Engineer: The target is DUF6673 domain-containing protein.

Target sequence: MNIFDKEFAFSSLNANDIERLEQAKAKLEKAEEAERQRAQQTPNMSYAEGIRGQCRIVEAFVDDVLGEGSAAALGLDGNDLGKALTVMTELTRAANQEKQKFDPSLLAPQLNREQRRKAKRRRHHG

Starting nanobody, numbered straight along the chain: DVQLVESGGGLVQPGGSLRLSCAASESVLSTIFMAWYRQGPGEQRELVAVISYSMPAAYADSVKGRFTISRDNAKNMVYLLMSNLRPEDTAVYYCNRFMFGPWGQGTQVTVSS

A model of the two together, with the target as the first chain:
């Protein structure tokens, strides 16, 4: 997987990498809840400390998906949440783009024309 | 479970503007990162924008400079201001926690002359 001209050992078509992504998503959800609770228990937490807490969450997610040290290699330093969110957005785009390289015509023998028309109509309605 | 209601979609001409709204349940307020996604005809759902509870945001390249995500934490609301709309922005737009489902019904945006 290529992100900002850096190569990472991740493929959205690799089953082990997808399991790692799903585990990273679950950790992200727990980390978000933990940070929310920490903020509630710290009534005089500064805006800057809140930013750093959120940077830690995003950078851990990037490292969990792409491998340890990946966030640092992408220029994340724990202080710039805008940049961290930009990296997270690009990671999501790159993973989705790899899935889209899968040729849907290889799935066509599994559906007849009528089933495909019904599937398209359900997507448009729901 | 997360409860989200998207609204504000409609039919607009190219170059027009819309503001989408997302009303979130109290449980969604615990979520630090909120996002808008869209799914065009025959396409996969794609991330459009993400915003933190502290307001920093990021955008897909296709919408940078035209779309603005915002949130009102006191009202449990997330917004997407869409400007300079193009036919390729035609999609069902979804609001959710970043990287999570389940998905609501979304709100349809149609950009057509």
């Amino acid at each position: 997987m290529n992100i900002f001209d850096k190569e990472f050992a991740f493929s959205s078509l690799n089953a082990n990498d997808i399991e790692r992504l799903e585990q990273a998503k679950a950790k992200l959800e727990k980390a978000e809840e933990a940070e929310r609770q920490r903020a509630q228990q710290t009534p005089n937490m500064s805006y800057a400390e809140g930013i750093r807490g959120q940077c830690r969450i995003v950078e851990a997610f990037v490292d969990d998906v792409l491998g340890e040290g990946s966030a640092a290699a992408l220029g994340l330093d724990g202080n710039d949440l805008g940049k961290a969110l930009t990296v997270m957005t690009e990671l999501t785009r790159a993973a989705n783009q790899e899935k889209q390289k899968f040729d849907p015509s290889l799935l066509a023998p599994q559906l007849n024309r009528e089933q495909r028309r019904k599937a398209k109509r359900r997507r448009h309605h729901g | 479970d997360v409860q989200l209601v998207e609204s504000g979609g409609g039919l607009v001409q190219p170059g027009g503007s819309l503001r989408l709204s997302c009303a979130a349940s109290e449980s969604v307020l615990s979520t630090i990162f909120m996002a808008w996604y869209r799914q065009g005809p025959g396409e996969q759902r794609e991330l459009v924008a993400v915003i933190s509870y502290s307001m920093p945001a990021a955008y897909a390249d296709s919408v940078k400079g035209r779309f603005t995500i915002s949130r009102d934490n006191a009202k449990n609301m997330v917004y997407l201001l869409m400007s300079n709309l193009r036919p390729e922005d035609t999609a069902v737009y979804y609001c959710n926690r970043f990287m999570f489902g389940p998905w609501g019904q979304g709100t349809q945006v149609t950009v057509s002359s």

Every structure and every effect on binding discussed here is a model's estimate, not a measurement.

The first round combines Tyr59Leu, in CDR2, with Met99Val, in CDR3. Both swap a larger side chain for a smaller aliphatic one. What happens?

Analyst: The pair is predicted to destabilize the complex strongly, so the starting design remains the running best. There, the binder's Met99 lies against the target's Lys25, while Tyr59 only grazes Thr89. With both mutations, the model no longer settles on a binding arrangement. Valine's shorter reach at 99 may contribute, but the two changes can't be separated.

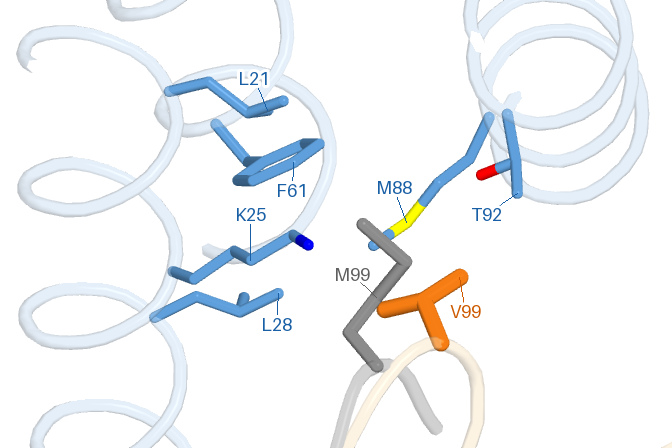
Met99Val, with the old side chain in gray, the new one in orange and target residues including Lys25, Leu28, Phe61 and Met88 in blue. Each close-up shows one of several predicted models, with close polar atoms joined by dashes; the discussion ignores those that don't recur across predictions.

Engineer: Next is Ser54Leu alone, in CDR2. It replaces a small polar residue with a greasy one. Does the starting design accept it?

Analyst: No, predicted binding is greatly reduced, and the starting design stays the running best. Ser54 hydrogen-bonds to the target's Gln54 and also meets Tyr47, through both contact and a backbone hydrogen bond. The leucine version has no reliable modelled pose. Leucine's side chain can't hydrogen-bond to Gln54, but that loss alone hardly explains so large a drop.

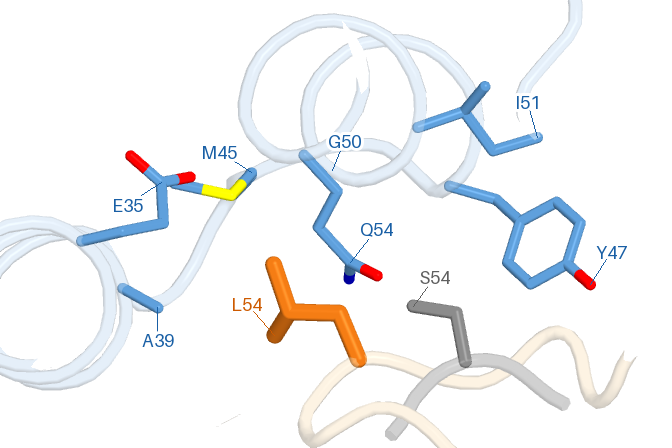
Ser54Leu, with target residues including Tyr47, Gly50, Ile51 and Gln54.

Engineer: The next round changes three positions: Phe33Leu in CDR1, Ala57Val in CDR2 and Arg97Met in CDR3. How does the trio do?

Analyst: The modelled interaction gets much weaker, and the starting design is kept. Phe33 touches the target's Glu32, Val58 and Leu85, and its backbone hydrogen-bonds to Glu32. Arg97 forms a salt bridge with Glu29, whereas Ala57 has only marginal contact with Leu85. No dependable pose remains. Methionine carries no charge to pair with Glu29, which is one plausible cost, though the trio hides each mutation's share.

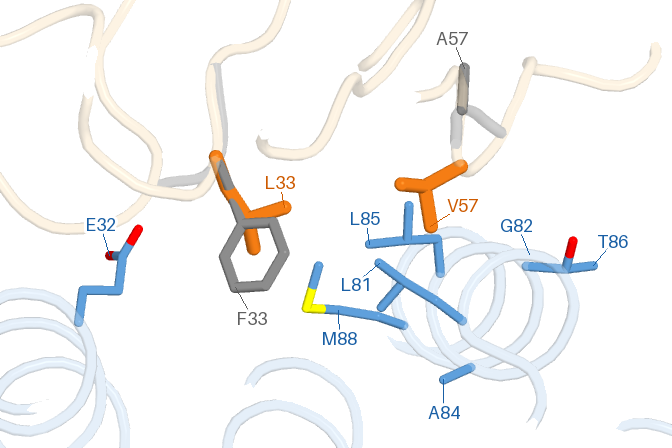
Phe33Leu and Ala57Val laid onto the earlier design's pose, with target residues including Glu32, Leu81, Leu85 and Met88.

Engineer: Now Ser30Arg, in CDR1, comes with Pro56Ile, in CDR2. One adds a positive charge, the other a flexible greasy side chain. What is the result?

Analyst: Predicted binding is improved, and this double mutant becomes the running best. Position 30 still rests against the target's Arg36, now with two like charges close together. Position 56 keeps Leu81 and exchanges Ile51 for Leu85, while the binder's Phe33 gains Ile57. Ser54 loses its contact and backbone hydrogen bond to Tyr47. Ile56 suits its greasy surroundings, which may help, but the round doesn't show which mutation matters.

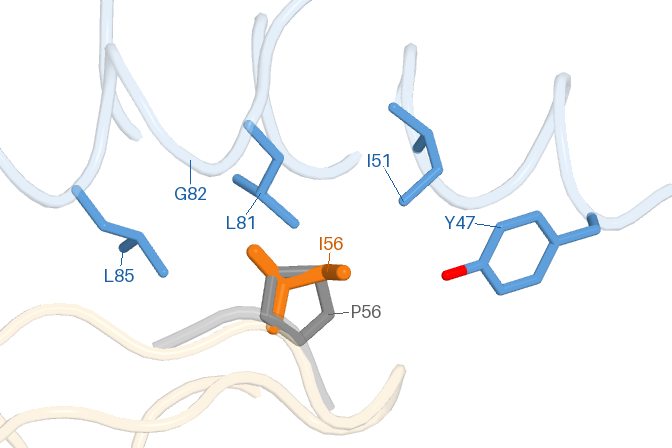
Pro56Ile, with target residues Tyr47, Ile51, Leu81, Gly82 and Leu85.

Engineer: Three neighbours in CDR2 change next: Ser52Thr, Tyr53Val and Ser54Pro. Can the loop take all three?

Analyst: Together they are predicted to destabilize the complex, so the Arg30/Ile56 design stays the running best. Ser52 and Ser54 each hydrogen-bond to the target's Gln54, and both bonds disappear. In exchange, Thr52 touches Leu81 and Leu85, and Pro54 touches Tyr47 and Ile51. Position 53 stays on the fringe of Gln54. Losing both polar links at once may outweigh the new greasy contacts.

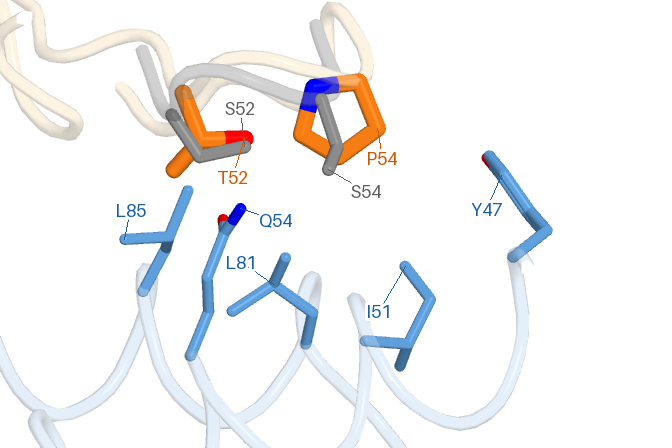
Ser54Pro and Ser52Thr, with target residues Tyr47, Ile51, Gln54, Leu81 and Leu85.

Engineer: Then a small one: Thr31Ser in CDR1, which keeps the hydroxyl and drops a methyl group. Does it register?

Analyst: Predicted binding is unchanged, and the mutation isn't carried forward. Threonine and serine alike only brush the target's Glu32, so there is little to lose. The model does add contacts elsewhere, including a salt bridge between the binder's Glu46 and the target's Arg93, but they bring no overall gain.

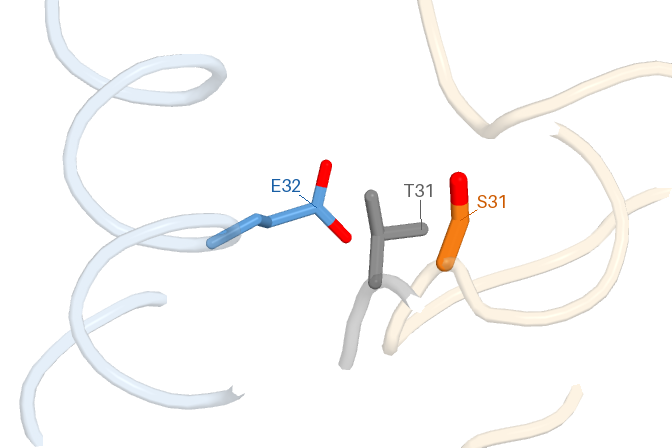
Thr31Ser, with target residue Glu32.

Engineer: The next round pairs Ile56Trp, in CDR2, with Phe100Asp, in CDR3. One side chain grows, and the other turns from aromatic to acidic. Where does that lead?

Analyst: To a far weaker modelled interaction; the running best is unchanged. Trp56 actually gains contacts, hydrogen-bonding to the target's Tyr47 and touching Ile51, Leu81 and Gly82. At position 100, phenylalanine's contact with Lys25 shrinks to almost nothing. The likelier problem is therefore aspartate, a small acid on a side of the target that also carries Glu29 and Glu32, but the pairing leaves this unproven.

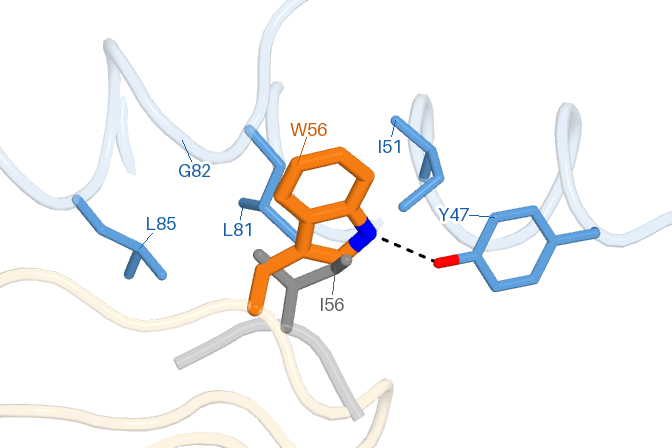
Ile56Trp, with target residues Tyr47, Ile51, Leu81, Gly82 and Leu85.

Engineer: What about Tyr53Leu and Ala57Val in CDR2, together with Phe98Arg in CDR3?

Analyst: This trio is predicted to destabilize the complex severely, so it is dropped. Positions 53 and 57 have only marginal contacts before and after. Phe98, however, sits among the target's Leu28, Phe61 and Met88. Arg98 leaves them for Glu29 and a salt bridge with Glu32, while the binder's Arg97 loses its own salt bridge with Glu29. A charged side chain is probably a poor substitute in that greasy spot, though the other two mutations can't be cleared.

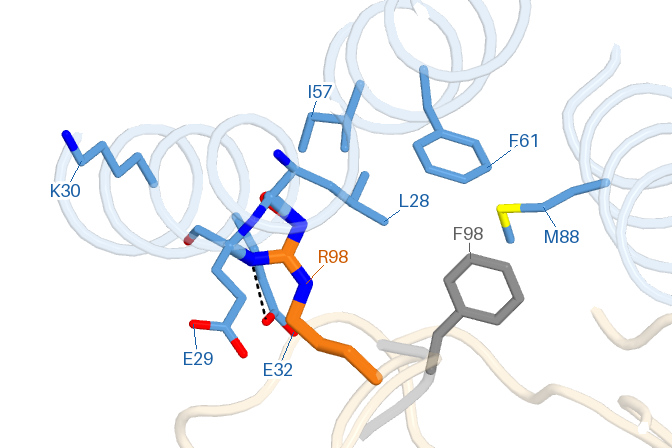
Phe98Arg, with target residues including Leu28, Glu29, Glu32, Phe61 and Met88.

Engineer: Two small CDR2 residues get bigger next: Ser52His and Ala58Leu. Is there room?

Analyst: Apparently not: predicted binding is sharply reduced, and the running best stands. Ser52 hydrogen-bonds to the target's Gln54, and Ala58 lies against Leu85. With the larger pair, the model finds no trustworthy pose. Crowding is a reasonable suspicion, but without a pose it can't be assigned to either position.

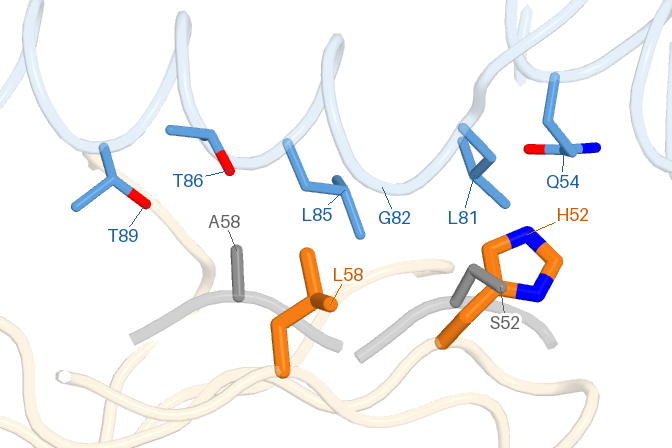
Ala58Leu and Ser52His, with target residues including Gln54, Leu81, Leu85 and Thr86.

Engineer: Phe33Met, in CDR1, is tried by itself. Methionine is also greasy and fairly long, so can it stand in for the aromatic ring?

Analyst: It can't, according to the model: the interaction gets much weaker, and Phe33 is retained. Met33 still touches the target's Glu32 and Val58 but loses Ile57, Leu85 and the backbone hydrogen bond to Glu32. The damage spreads, as Ile32 loses its own backbone hydrogen bond to Glu32 and Phe98 loses Leu28. With only one mutation, the drop belongs to position 33, where a flexible chain seems unable to replace the broad ring.

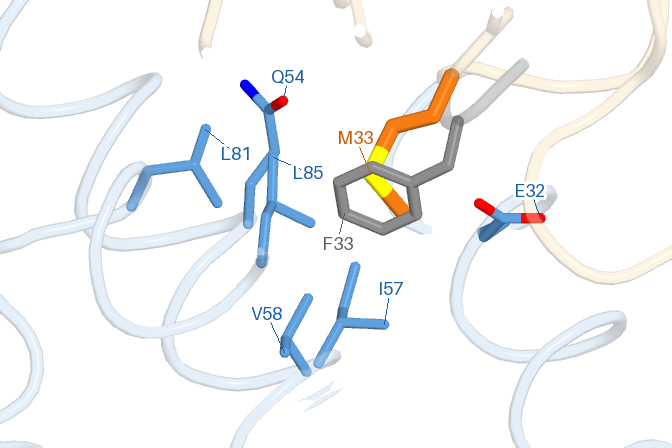
Phe33Met, with target residues including Glu32, Ile57, Val58 and Leu85.

Engineer: Ser54Leu returns, this time on the background carrying Arg30 and Ile56. Does the new setting matter?

Analyst: It does. Predicted binding is improved, and Leu54 joins the running best. The serine's hydrogen bond to the target's Gln54 is gone, but leucine now lies against Tyr47, Gly50, Ile51 and Gln54. Nearby, Ile56 exchanges Leu85 for Ile51. Broader greasy contact probably pays for the lost polar link. Why the starting design couldn't accept the same mutation isn't clear from the contacts.

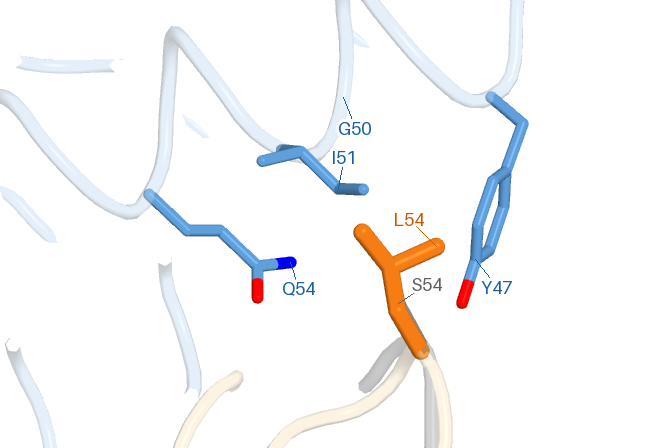
Ser54Leu on the newer background, with target residues Tyr47, Gly50, Ile51 and Gln54.

Engineer: Next come Ile32Val and Phe33Ser in CDR1, plus Tyr59Asp in CDR2. What do they do together?

Analyst: They are predicted to destabilize the complex strongly, and none is kept. Ile32 and Phe33 both hydrogen-bond through their backbones to the target's Glu32. Ile32 also touches Glu35 and Gln54, and Phe33 reaches Val58 and Leu85. No convincing pose survives. Serine is too small and polar to replace the phenylalanine's greasy contacts, a likely factor, but the blame can't be divided firmly.

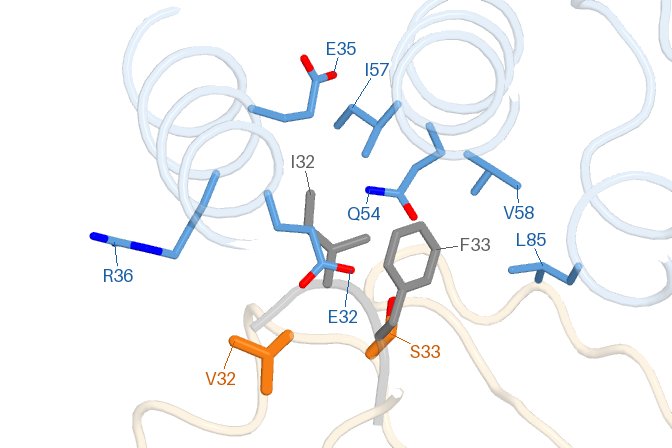
Phe33Ser and Ile32Val, with target residues including Glu32, Glu35, Gln54, Val58 and Leu85.

Engineer: Leu54Arg, in CDR2, now tests a long charged side chain where leucine sits. Is length enough?

Analyst: Not here: the modelled interaction gets weaker, and Leu54 stays. Arg54 still touches the target's Gly50 and Gln54 but gives up Tyr47 and Ile51. Ile56 picks up Leu85, without making good the loss. A charged group probably gains less than leucine from this largely greasy patch.

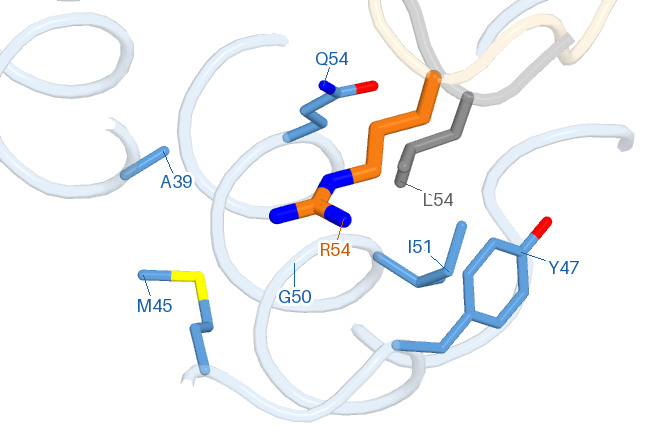
Leu54Arg, with target residues including Tyr47, Gly50, Ile51 and Gln54.

Engineer: Thr31Ser in CDR1 is repeated on this newer background. Any difference now?

Analyst: None: predicted binding holds level again, and threonine remains in the running best. Either residue just skims the target's Glu32, which fits the indifference.

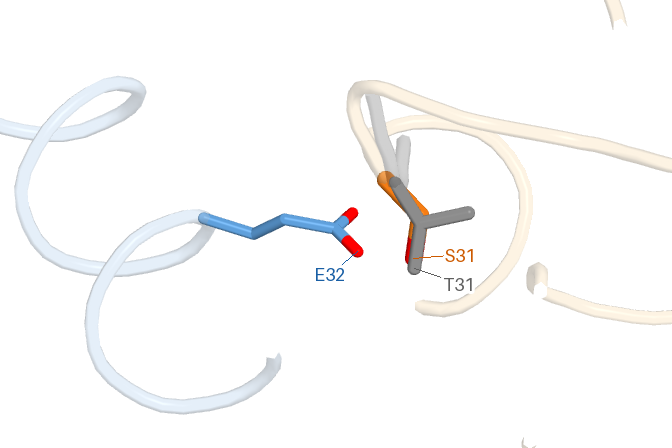
Thr31Ser on the newer background, with target residue Glu32.

Engineer: The next set is Leu29Ala in CDR1, Tyr53Ser in CDR2 and Phe100Arg in CDR3. How does this mixture fare?

Analyst: The modelled interaction gets stronger, and all three mutations enter the running best. Position 29 has no steady target contact before or after. Ser53 gains a hydrogen bond to the target's Gln54, which Tyr53 barely reached. Arg100 gives up Lys25, keeps touching Glu29 and forms a salt bridge with Glu32. Leu54 also gains a backbone hydrogen bond to Tyr47. Placing positive charge beside two acids is a sensible explanation, but Ser53 may share the credit.

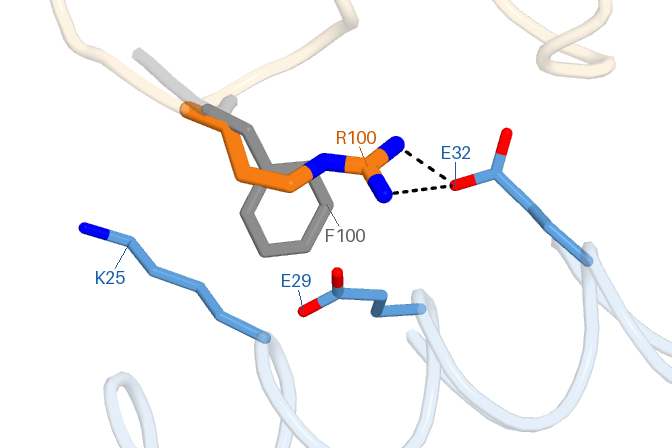
Phe100Arg, with target residues Lys25, Glu29 and Glu32.

Engineer: Tyr59Met in CDR2 comes alone. Does losing the aromatic ring cost anything at this position?

Analyst: Nothing visible: predicted binding is unchanged, and Tyr59 is kept. Both side chains barely meet the target's Thr89, so the ring had little contact to lose.

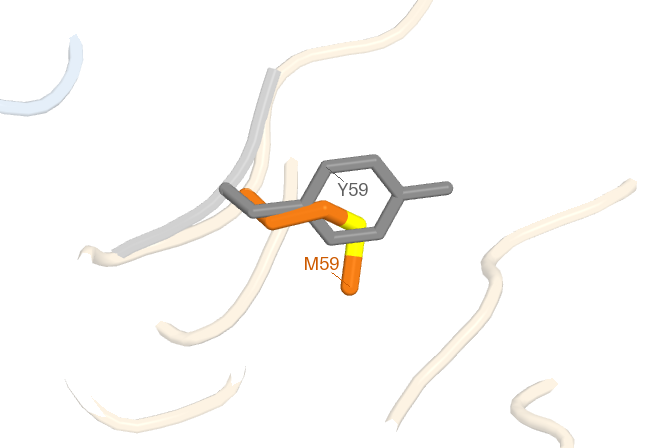
Tyr59Met, with no target residue close enough to be drawn.

Engineer: And Ile56Thr, also in CDR2, which makes a greasy position more polar?

Analyst: The prediction stays about level, so Ile56 remains in the running best. Thr56 still touches the target's Leu81 and exchanges Ile51 for Leu85. Elsewhere, Val50 loses Leu85, and Leu54 loses its backbone hydrogen bond to Tyr47. Threonine's remaining methyl group may be enough to keep position 56 in useful contact.

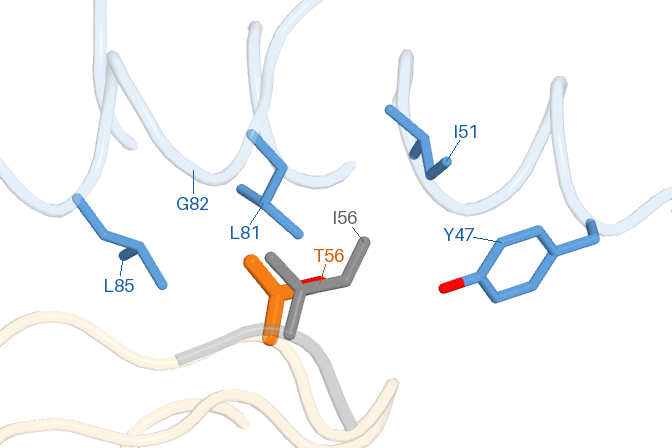
Ile56Thr, with target residues Tyr47, Ile51, Leu81, Gly82 and Leu85.

Engineer: The next round joins Ser53Arg and Ile56Phe in CDR2 with Arg100Gln in CDR3. Where does that leave predicted binding?

Analyst: Unchanged, so the three are set aside. Arg53 loses the hydrogen bond to the target's Gln54, while Phe56 adds Tyr47 to its contacts with Ile51 and Leu81. Gln100 gives up the salt bridge with Glu32, but its side chain hydrogen-bonds to the backbone of Lys25 and it still touches Glu29. The binder's Arg30 also gains a salt bridge with Glu33. Gains and losses may cancel, though the combination can't show how.

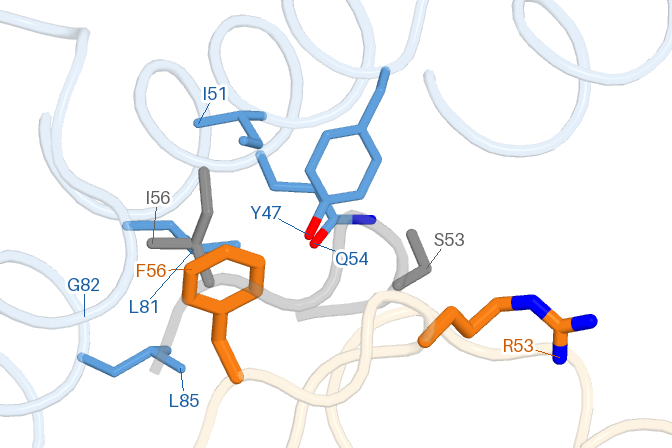
Ile56Phe and Ser53Arg, with target residues including Tyr47, Ile51, Gln54, Leu81 and Leu85.

Engineer: Which design is best overall, then?

Analyst: The one carrying Leu29Ala, Ser30Arg, Tyr53Ser, Ser54Leu, Pro56Ile and Phe100Arg. Its predicted binding is far better than the starting design's, and its modelled interface is confident.

Best design: DVQLVESGGGLVQPGGSLRLSCAASESVARTIFMAWYRQGPGEQRELVAVISSLMIAAYADSVKGRFTISRDNAKNMVYLLMSNLRPEDTAVYYCNRFMRGPWGQGTQVTVSS

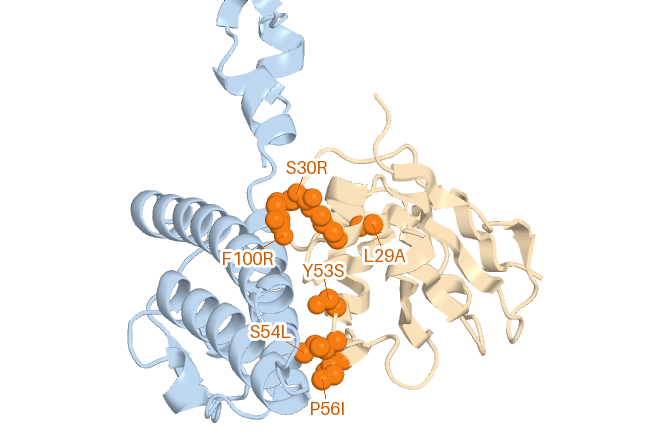
The whole complex, with the target in pale blue, the binder in pale orange and the side chains that differ from the start as orange spheres.

Engineer: What does this target want from a binder?

Analyst: The predictions favor a greasy core with charge at its edge. Phe33 is the clearest anchor, set against the target's Ile57, Val58 and Leu85; even methionine alone fails there. Phe98 likewise suits Leu28, Phe61 and Met88, and arginine there looks risky, though it was tried only in company. At 54, leucine serves Tyr47 and Ile51 better than arginine does, but its benefit depends on the background. Position 56 is more forgiving: isoleucine and threonine score alike.

Around the target's Glu29 and Glu32, positive or neutral polar side chains look suitable. Arg97 pairs with Glu29, and Arg100 with Glu32. Glutamine at 100 came with no net loss in a mixed round, while aspartate is best avoided, with the caution that it arrived alongside Trp56. Small residues at 52 and 58 also look worth keeping, since the larger replacements failed, though never singly. Thr31 and Tyr59 matter little: serine and methionine, respectively, change nothing. The broad advice is to protect the aromatic anchors, keep position 54 greasy once the background allows it, and keep acids away from the target's acidic side.